# Mutating a minibinder against a DUF6148 family protein

The target is a DUF6148 family protein from Bacillales.

Target sequence: MSNIKNELVDAQEMLKLWRDAEKNLASGRVKSYAVGSRNLTYLDLKEITERITYWENKVKKLKILASGRQIRRAKRFIPRDL

Starting minibinder: SSEEEEELLEQMQFAESLMEIVRRFIEEVAELLQQAQQQQQQQQQQQQQQQQQEELEALLRDLMKFYSSLMKPMRKMRSLL

Computed backbone of the complex, before any changes:
């Protein structure tokens, strides 16, 4: 239990850190600027997004493990049609 | 687990290679900024040179901020190994 909680905290921190890095790249100037013969369009936003996705999935898995398996069985089902 | 450790090493390698690219570009922008400042002192073509200098300064600040933001996940990944 404490190992899973520590892993969840670490995964949430990694997710935040990669999201912060993406935000700094996506603020515009870094991604799109060309200087002389060099071009920053090769900076790989797609791979940063893939790292974000990895940690998002890991956080989801760790939250399920930390909360127990029965919660995944749609415990919040709404019994009437809306 | 060894799969998670390999993924962390891959992410660290990606961050390191990206940081090296950004560092080299920071050096190039700093050189261009120094050249623009020297030309401004010797010539009175101020408007175009001043605008280029301002753009390079803003790019340098953004590059340094992005570089720093890559150091944080790098350090965290290292601590997880």
């Amino acid at each position: 239990m404490s190992n899973i909680k520590n892993e969840l905290v670490d995964a949430q921190e990694m997710l935040k850190l990669w999201r912060d890095a993406e935000k700094n790249l996506a603020s515009g100037r870094v991604k799109s600027y060309a200087v002389g013969s060099r071009n920053l369009t090769y900076l790989d936003l797609k791979e940063i997004t893939e790292r974000i996705t990895y940690w998002e999935n890991k956080v989801k898995k760790l939250k399920i493990l930390a909360s127990g398996r029965q919660i995944r069985r749609a415990k919040r089902f709404i019994p009437r049609d809306l | 687990s060894s799969e998670e450790e390999e993924e962390l090493l891959e992410q660290m390698q990606f961050a390191e290679s990206l940081m090296e690219i950004v560092r080299r570009f920071i050096e190039e922008v700093a050189e261009l900024l120094q050249q623009a400042q020297q030309q401004q002192q010797q010539q009175q073509q101020q408007q175009q040179q001043q605008q280029q200098q301002e753009e390079l300064e803003a790019l340098l600040r953004d590059l340094m901020k992005f570089y720093s933001s890559l150091m944080k996940p790098m350090r965290k990944m290292r601590s997880l190994l």

All structures and binding effects described here come from computation, not from experiment.

## Phe14 to Met, Lys72 to Asn, Leu80 to Val

Binder Phe14 lies in helix 1, and Lys72 and Leu80 in helix 2. Their partners are unknown, because the starting design, the current lead, has no reliable placement on the target. Carrying these mutations, the modelled complex appears less stable than the lead. Its placement is also uncertain, so contacts offer no explanation.

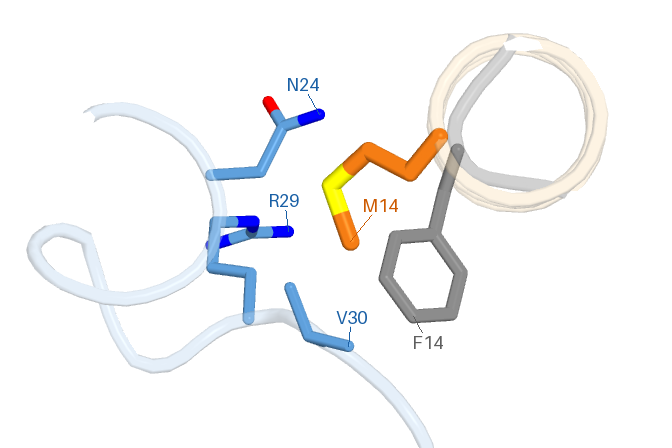
Phe14 to Met near target Asn24, Arg29 and Val30, with the starting binder overlaid; close-ups show old side chains in gray, new ones in orange and target residues in blue. These views use one predicted model apiece and draw its polar contacts as dashes; the text follows the consensus of the predictions, so the two can differ.

## Glu4 to Gln, Gln11 to Leu

These helix 1 mutations remove a negative charge and turn a polar side chain hydrophobic. Per the model, binding moves downward relative to the current lead. Neither position can be assigned a partner, before or after.

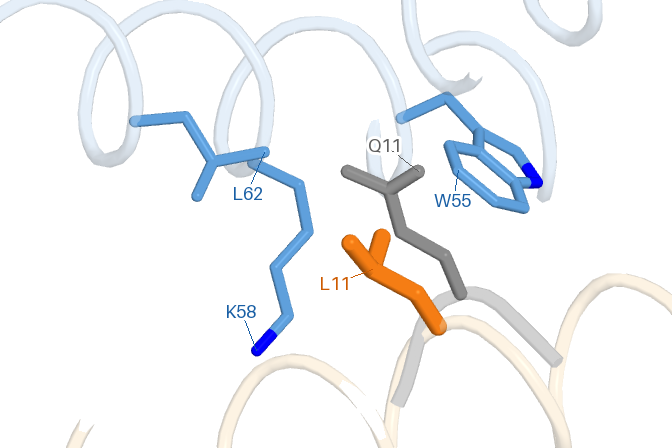
Gln11 to Leu near target Trp55, Lys58 and Leu62, with the starting binder overlaid.

## Glu55 to Trp, Phe66 to Met

Binder helix 2 gains a large ring at position 55 and loses one at 66. The predicted change in binding is a decrease. With no dependable binding geometry, the cause remains open.

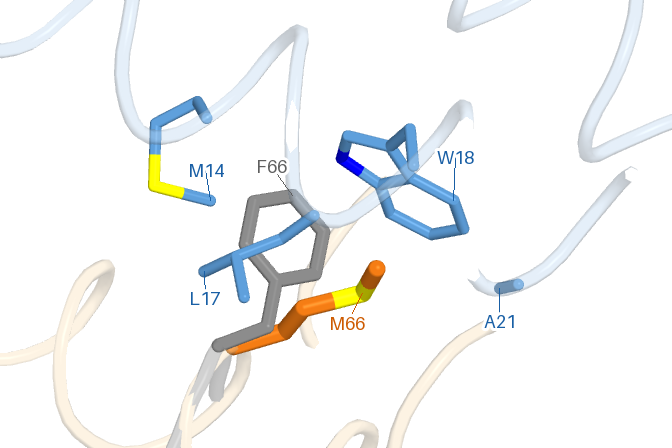
Phe66 to Met near target Met14, Leu17, Trp18 and Ala21, with the starting binder overlaid.

## Leu63 to Asn, Lys72 to Phe

In helix 2, a hydrophobic side chain becomes polar and a charged one aromatic. The modelled interface is plausibly less stable than the current lead's. Asparagine tends to weaken helices, but no reliable contacts show what happens here.

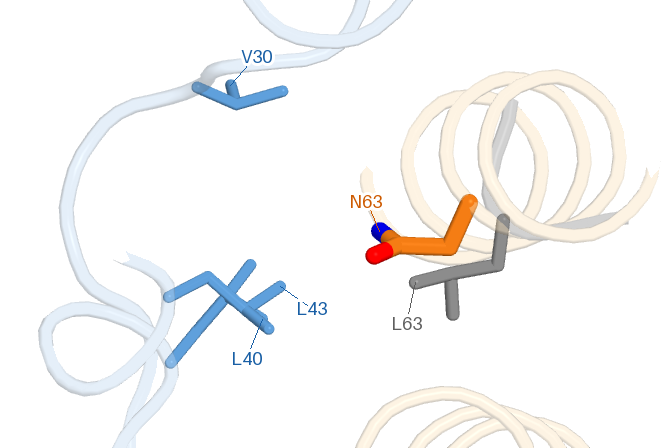
Leu63 to Asn near target Val30, Leu40 and Leu43.

## Phe25 to Met, Lys76 to Phe

Helix 1 trades a ring for a flexible chain, while helix 2 trades a positive charge for a ring. With this pair, the computed complex appears less stable than the current lead. The binder's position remains unresolved.

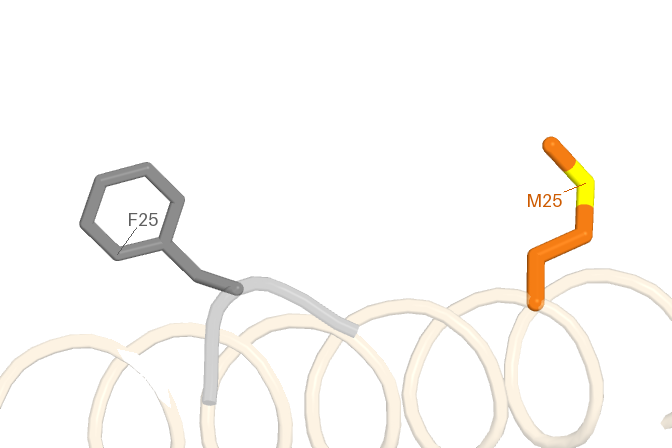
Phe25 to Met, with the starting binder overlaid and no target residue near enough to draw.

## Lys72 to Phe, Met77 to Glu

Both mutations make helix 2 more negative. Predicted binding falls relative to the current lead, again without trustworthy contacts to account for it.

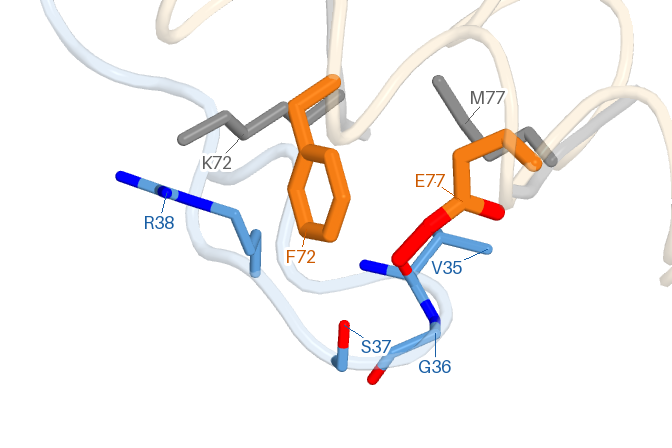
Met77 to Glu and Lys72 to Phe near target Val35, Gly36, Ser37 and Arg38, with the starting binder overlaid.

## Gln11 to Arg, Phe14 to Arg, Lys72 to Ser

This candidate puts two positive charges a turn apart on helix 1 and removes one from helix 2. The expected effect is a decrease in binding. Its orientation on the target is too uncertain to suggest why.

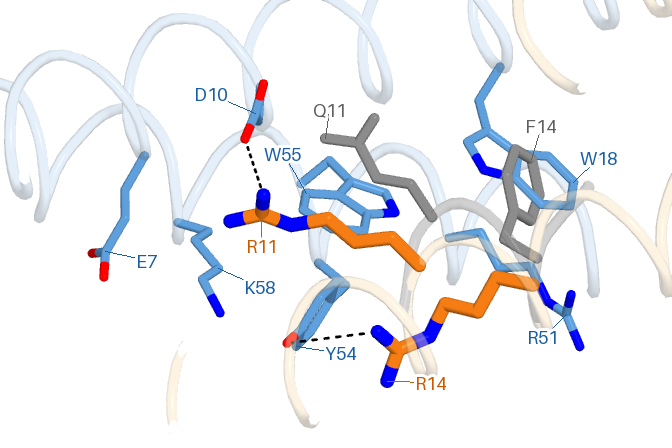
Gln11 to Arg and Phe14 to Arg near target Trp18, Arg51, Tyr54 and Trp55, with the starting binder overlaid.

## Leu59 to Val, Asp62 to Arg, Lys76 to Ser

Along helix 2, one hydrophobic side chain shrinks, one charge reverses and another disappears. The predicted interface is plausibly less stable than before, and no new contacts can be established.

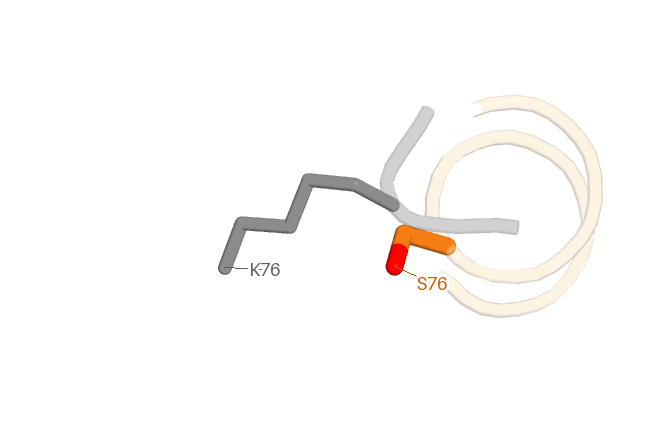
Lys76 to Ser, with the starting binder overlaid and no target residue within drawing range.

## Phe25 to Val, Leu63 to Met

One hydrophobic side chain on each binder helix changes shape. Carrying both mutations, the modelled complex appears less stable than the current lead. Its geometry is unsettled too, and the starting design remains the lead.

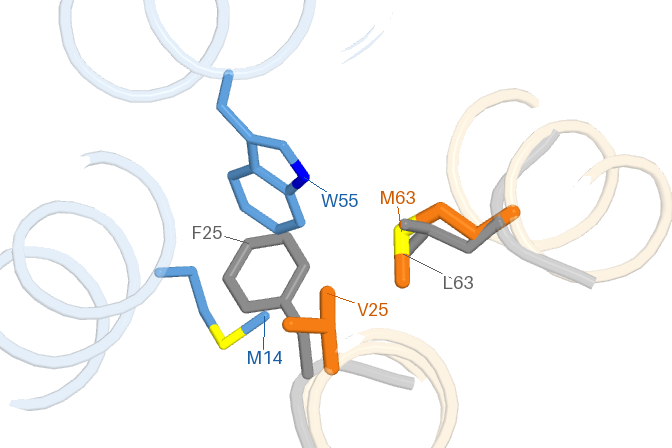
Phe25 to Val and Leu63 to Met near target Met14 and Trp55, with the starting binder overlaid.

## Glu4 to Asp, Glu55 to Phe

Binder Glu4, in helix 1, is shortened, and Glu55, in helix 2, becomes aromatic. Neither has a known partner. Per the model, binding moves upward, and this candidate becomes the current lead.

The binder now has a defined placement. Asp4 forms a salt bridge with target Lys58, and Phe55 rests against target Arg29. An acid complements lysine, and a ring offers arginine a flat surface, but the gain cannot be divided between the mutations.

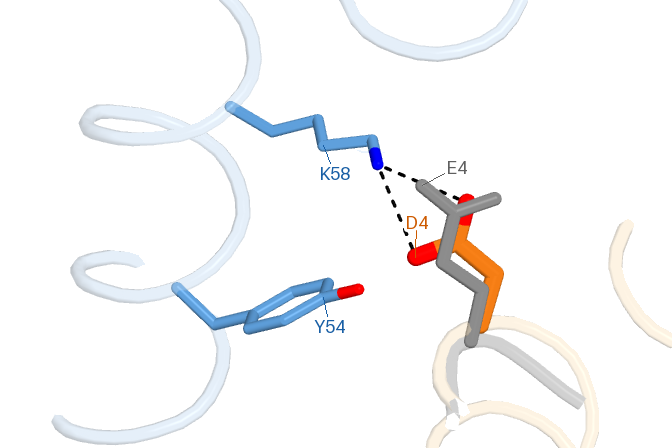
Glu4 to Asp beside target Tyr54 and Lys58.

## Phe14 to Leu, Lys76 to Met

Binder Phe14 nestles among target Trp18, Glu47, Ile48 and Arg51. Binder Lys76 lies along target Met14 and Leu17 and forms salt bridges with target Asp10 and Glu13. The predicted change in binding is a decrease.

The candidate loses its reliable placement. Leucine offers less surface than phenylalanine, and methionine cannot pair with acids, so either mutation could be responsible.

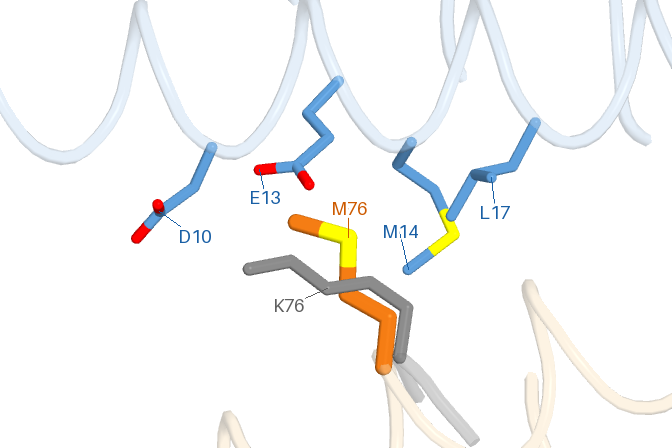
Lys76 to Met beside target Asp10, Glu13, Met14 and Leu17.

## Ile21 to Val, Glu28 to Tyr

In helix 1, binder Ile21 touches target Tyr42, while Glu28 has no consistent partner. The modelled interface after these mutations is plausibly much less stable than the current lead's.

No dependable geometry remains. The tyrosine may be hard to accommodate, or valine may support the helix less well, but the contacts do not explain so large a loss.

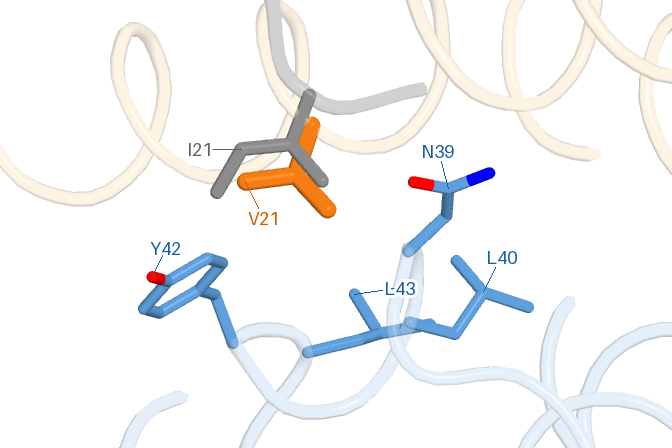
Ile21 to Val, laid onto the lead's complex, near target Asn39, Leu40, Tyr42 and Leu43.

## Ala15 to Val, Phe25 to Trp

Binder Ala15 only grazes target Trp18, and binder Phe25 meets target Tyr33 and Asn39. With both enlarged, the computed complex appears about as stable as the current lead, which is kept.

Val15 now presses on target Trp18, and Trp25 covers target Tyr33, Ala34 and Leu40. However, binder Phe14 loses target Arg51, and binder Pro73 loses target Trp18. The gains and losses may cancel.

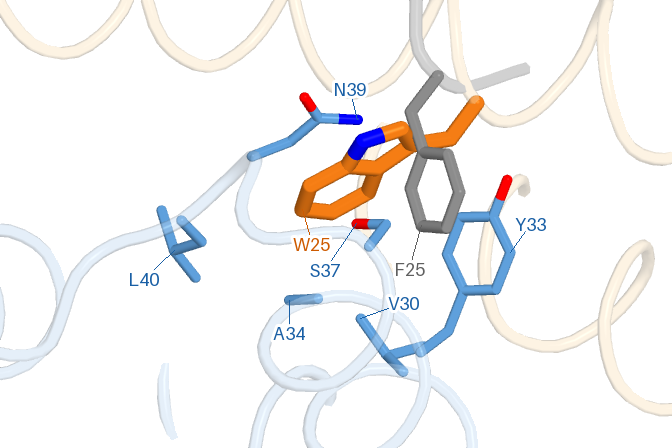
Phe25 to Trp among target Val30, Tyr33, Ala34, Ser37, Asn39 and Leu40.

## Phe55 to Tyr, Lys76 to Leu

In helix 2, binder Phe55 leans on target Arg29, and binder Lys76 pairs with target Asp10 and Glu13. Per the model, binding drops sharply relative to the current lead.

The placement becomes uncertain. Tyrosine adds only a hydroxyl, whereas leucine removes a charge next to two acids. Since the Met76 candidate also loses ground, the lysine is the likelier explanation, although it is never mutated alone.

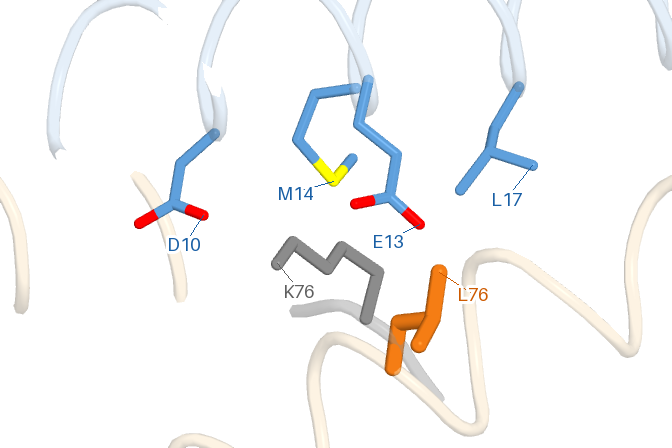
Lys76 to Leu, laid onto the lead's complex, near target Asp10, Glu13, Met14 and Leu17.

## Gln11 to Tyr, Phe14 to Tyr

Binder Gln11 hydrogen-bonds to target Trp18 and Trp55 and lies against target Arg51. One turn along, binder Phe14 contacts target Trp18, Glu47, Ile48 and Arg51. The expected effect on binding is a large decrease.

The candidate cannot be placed with confidence. A bulky ring probably cannot reproduce the glutamine's hydrogen bonds, and a hydroxyl at position 14 may be poorly accommodated.

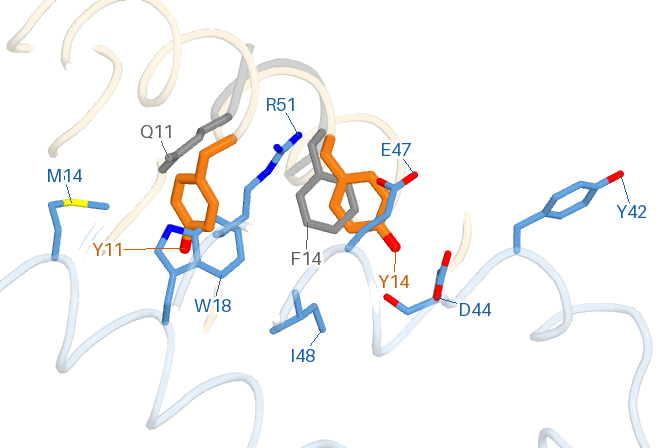
Gln11 to Tyr and Phe14 to Tyr, laid onto the lead's complex, near target Trp18, Asp44, Glu47, Ile48 and Arg51.

## Phe25 to Trp, Pro73 to Leu

Binder Phe25 touches target Tyr33 and Asn39, while Pro73, within helix 2, sits against target Leu17 and Trp18. The predicted interface is plausibly more stable, and both mutations enter the current lead.

Trp25 spreads over target Tyr33, Ala34, Arg38 and Leu40. Leu73 keeps the proline's partners and restores a backbone hydrogen-bond donor, which should steady the helix. Elsewhere, binder Asp4 gains a hydrogen bond to target Tyr54, while binder Ser69 loses one to target Asn24. Because Trp25 with Val15 gives no net gain, Leu73 may be the main contributor, but it is not tested alone.

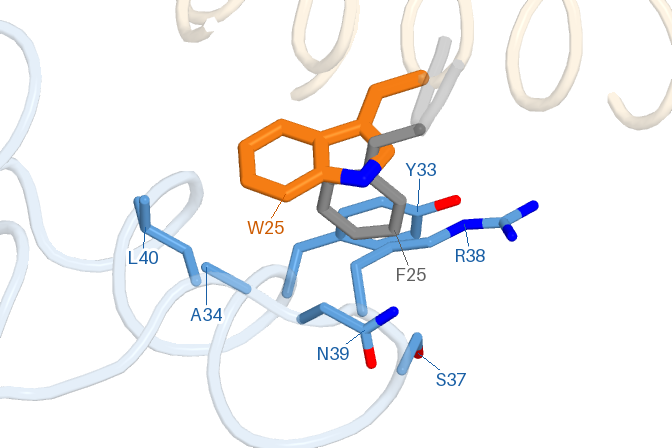
Phe25 to Trp among target Tyr33, Ala34, Ser37, Arg38, Asn39 and Leu40.

## Ile21 to Gln, Gln46 to Pro, Lys72 to Arg

In the current lead, binder Ile21 and the loop residue Gln46 have no lasting target contact, and Lys72 just brushes target Leu17. Carrying these mutations, the modelled complex appears far more stable, and the candidate becomes the lead.

Gln21 settles against target Asn39, a fitting polar neighbor. Pro46 stays clear of the target, and Arg72 still only skims target Leu17. Binder Ser69 regains its hydrogen bond to target Asn24, though binder Lys65 loses a backbone one there, and binder Leu73 reaches target Met14. Proline may stiffen the loop between the helices, but these modest contact changes do not fully explain the gain or single out a mutation.

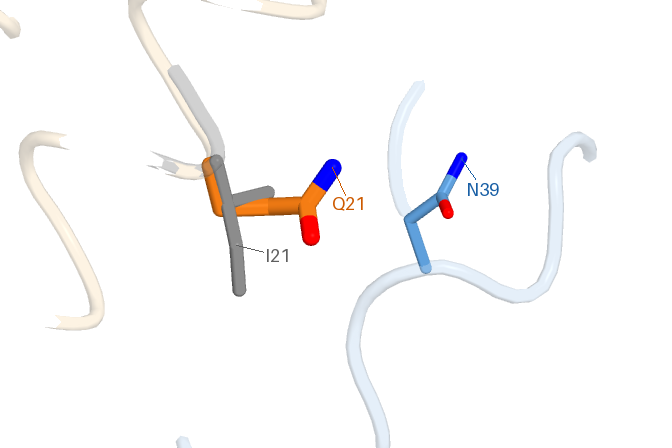
Ile21 to Gln beside target Asn39.

## Glu28 to Gln, Phe55 to Asn

Binder Glu28 now hydrogen-bonds to target Tyr33, and binder Phe55 still rests on target Arg29. Predicted binding moves neither clearly up nor down, so the current lead stays.

Gln28 preserves the hydrogen bond, suggesting that it needs no charge. Asn55 has no regular target contact, so the ring seems dispensable in this lead, perhaps because binder Ala58, Leu59 and Asp62 also engage target Arg29.

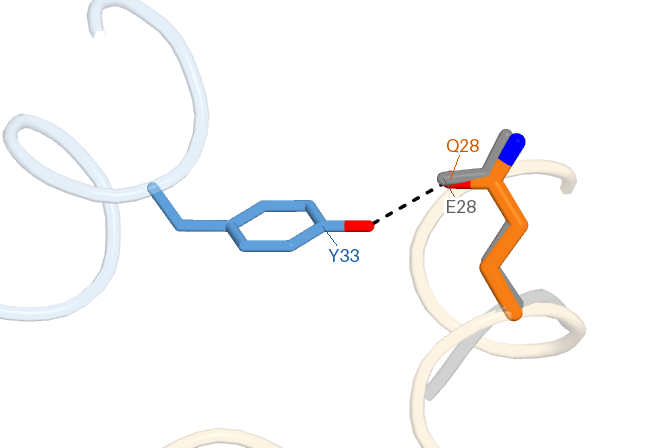
Glu28 to Gln beside target Tyr33.

## Leu8 to Ala, Phe14 to Lys

Binder Leu8 makes marginal contact with target Trp55, while binder Phe14 fits among target Trp18, Asp44, Glu47 and Ile48. The predicted change in binding is a large decrease, and neither mutation is kept.

Ala8 makes no steady contact. Lys14 forms a salt bridge with target Glu47, but gives up the ring's other partners and brings positive charge close to target Arg51. Binder Asp4, Gln11 and Trp25 also lose contacts, while helix 2 gains some. The salt bridge probably cannot repay the lost packing and added repulsion, though Ala8 may contribute.

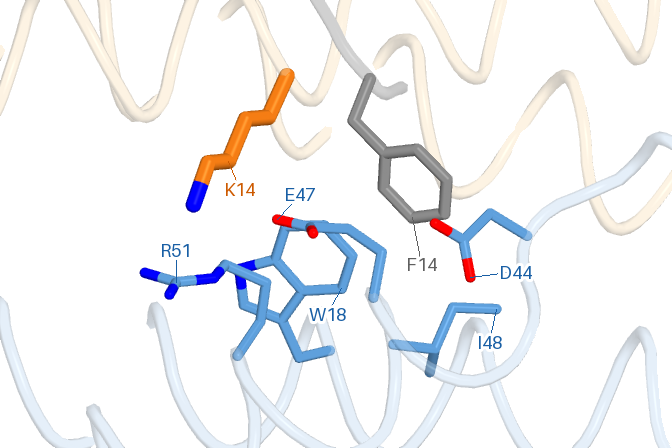
Phe14 to Lys among target Trp18, Asp44, Glu47, Ile48 and Arg51.

## The resulting design

The best design carries Glu4 to Asp, Ile21 to Gln, Phe25 to Trp, Gln46 to Pro, Glu55 to Phe, Lys72 to Arg and Pro73 to Leu. It is predicted to bind far better than the start, with a confidently modelled interface.

Its sequence: SSEDEEELLEQMQFAESLMEQVRRWIEEVAELLQQAQQQQQQQQQPQQQQQQQEFLEALLRDLMKFYSSLMRLMRKMRSLL

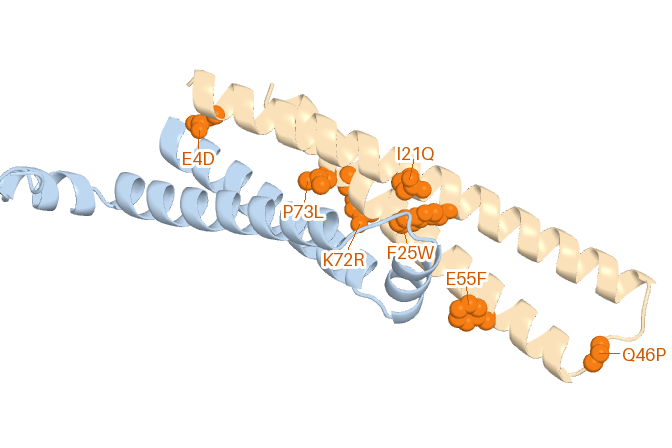
The final complex, with the target pale blue, the binder pale orange and side chains that differ from the start as orange spheres.

## What the predictions favor

On binder helix 1, the predictions favor an acid at position 4 for target Lys58 and Tyr54, glutamine at 11 to hydrogen-bond with target Trp18 and Trp55, and phenylalanine at 14 against target Trp18 and Ile48. Farther along, they favor a polar residue at 21 beside target Asn39, a large aromatic at 25 over target Tyr33 and Leu40, and glutamate or glutamine at 28 for target Tyr33.

On helix 2, binder Leu59, Leu63 and Phe66 cover the target surface around Leu25 and Val30, while binder Leu73, Met77 and Leu80 gather around target Met14. Polar pairs complete this face: binder Asp62 with target Arg29, Ser69 with target Asn24, and Lys76 with target Asp10 and Glu13. Position 55 appears more forgiving once the interface is established.

The predictions argue against replacing binder Gln11, Phe14 or Lys76, adding positive charge near target Arg51, putting tyrosine at binder position 28, or leaving proline at 73. Because every candidate combines mutations, these preferences for individual positions remain inferences.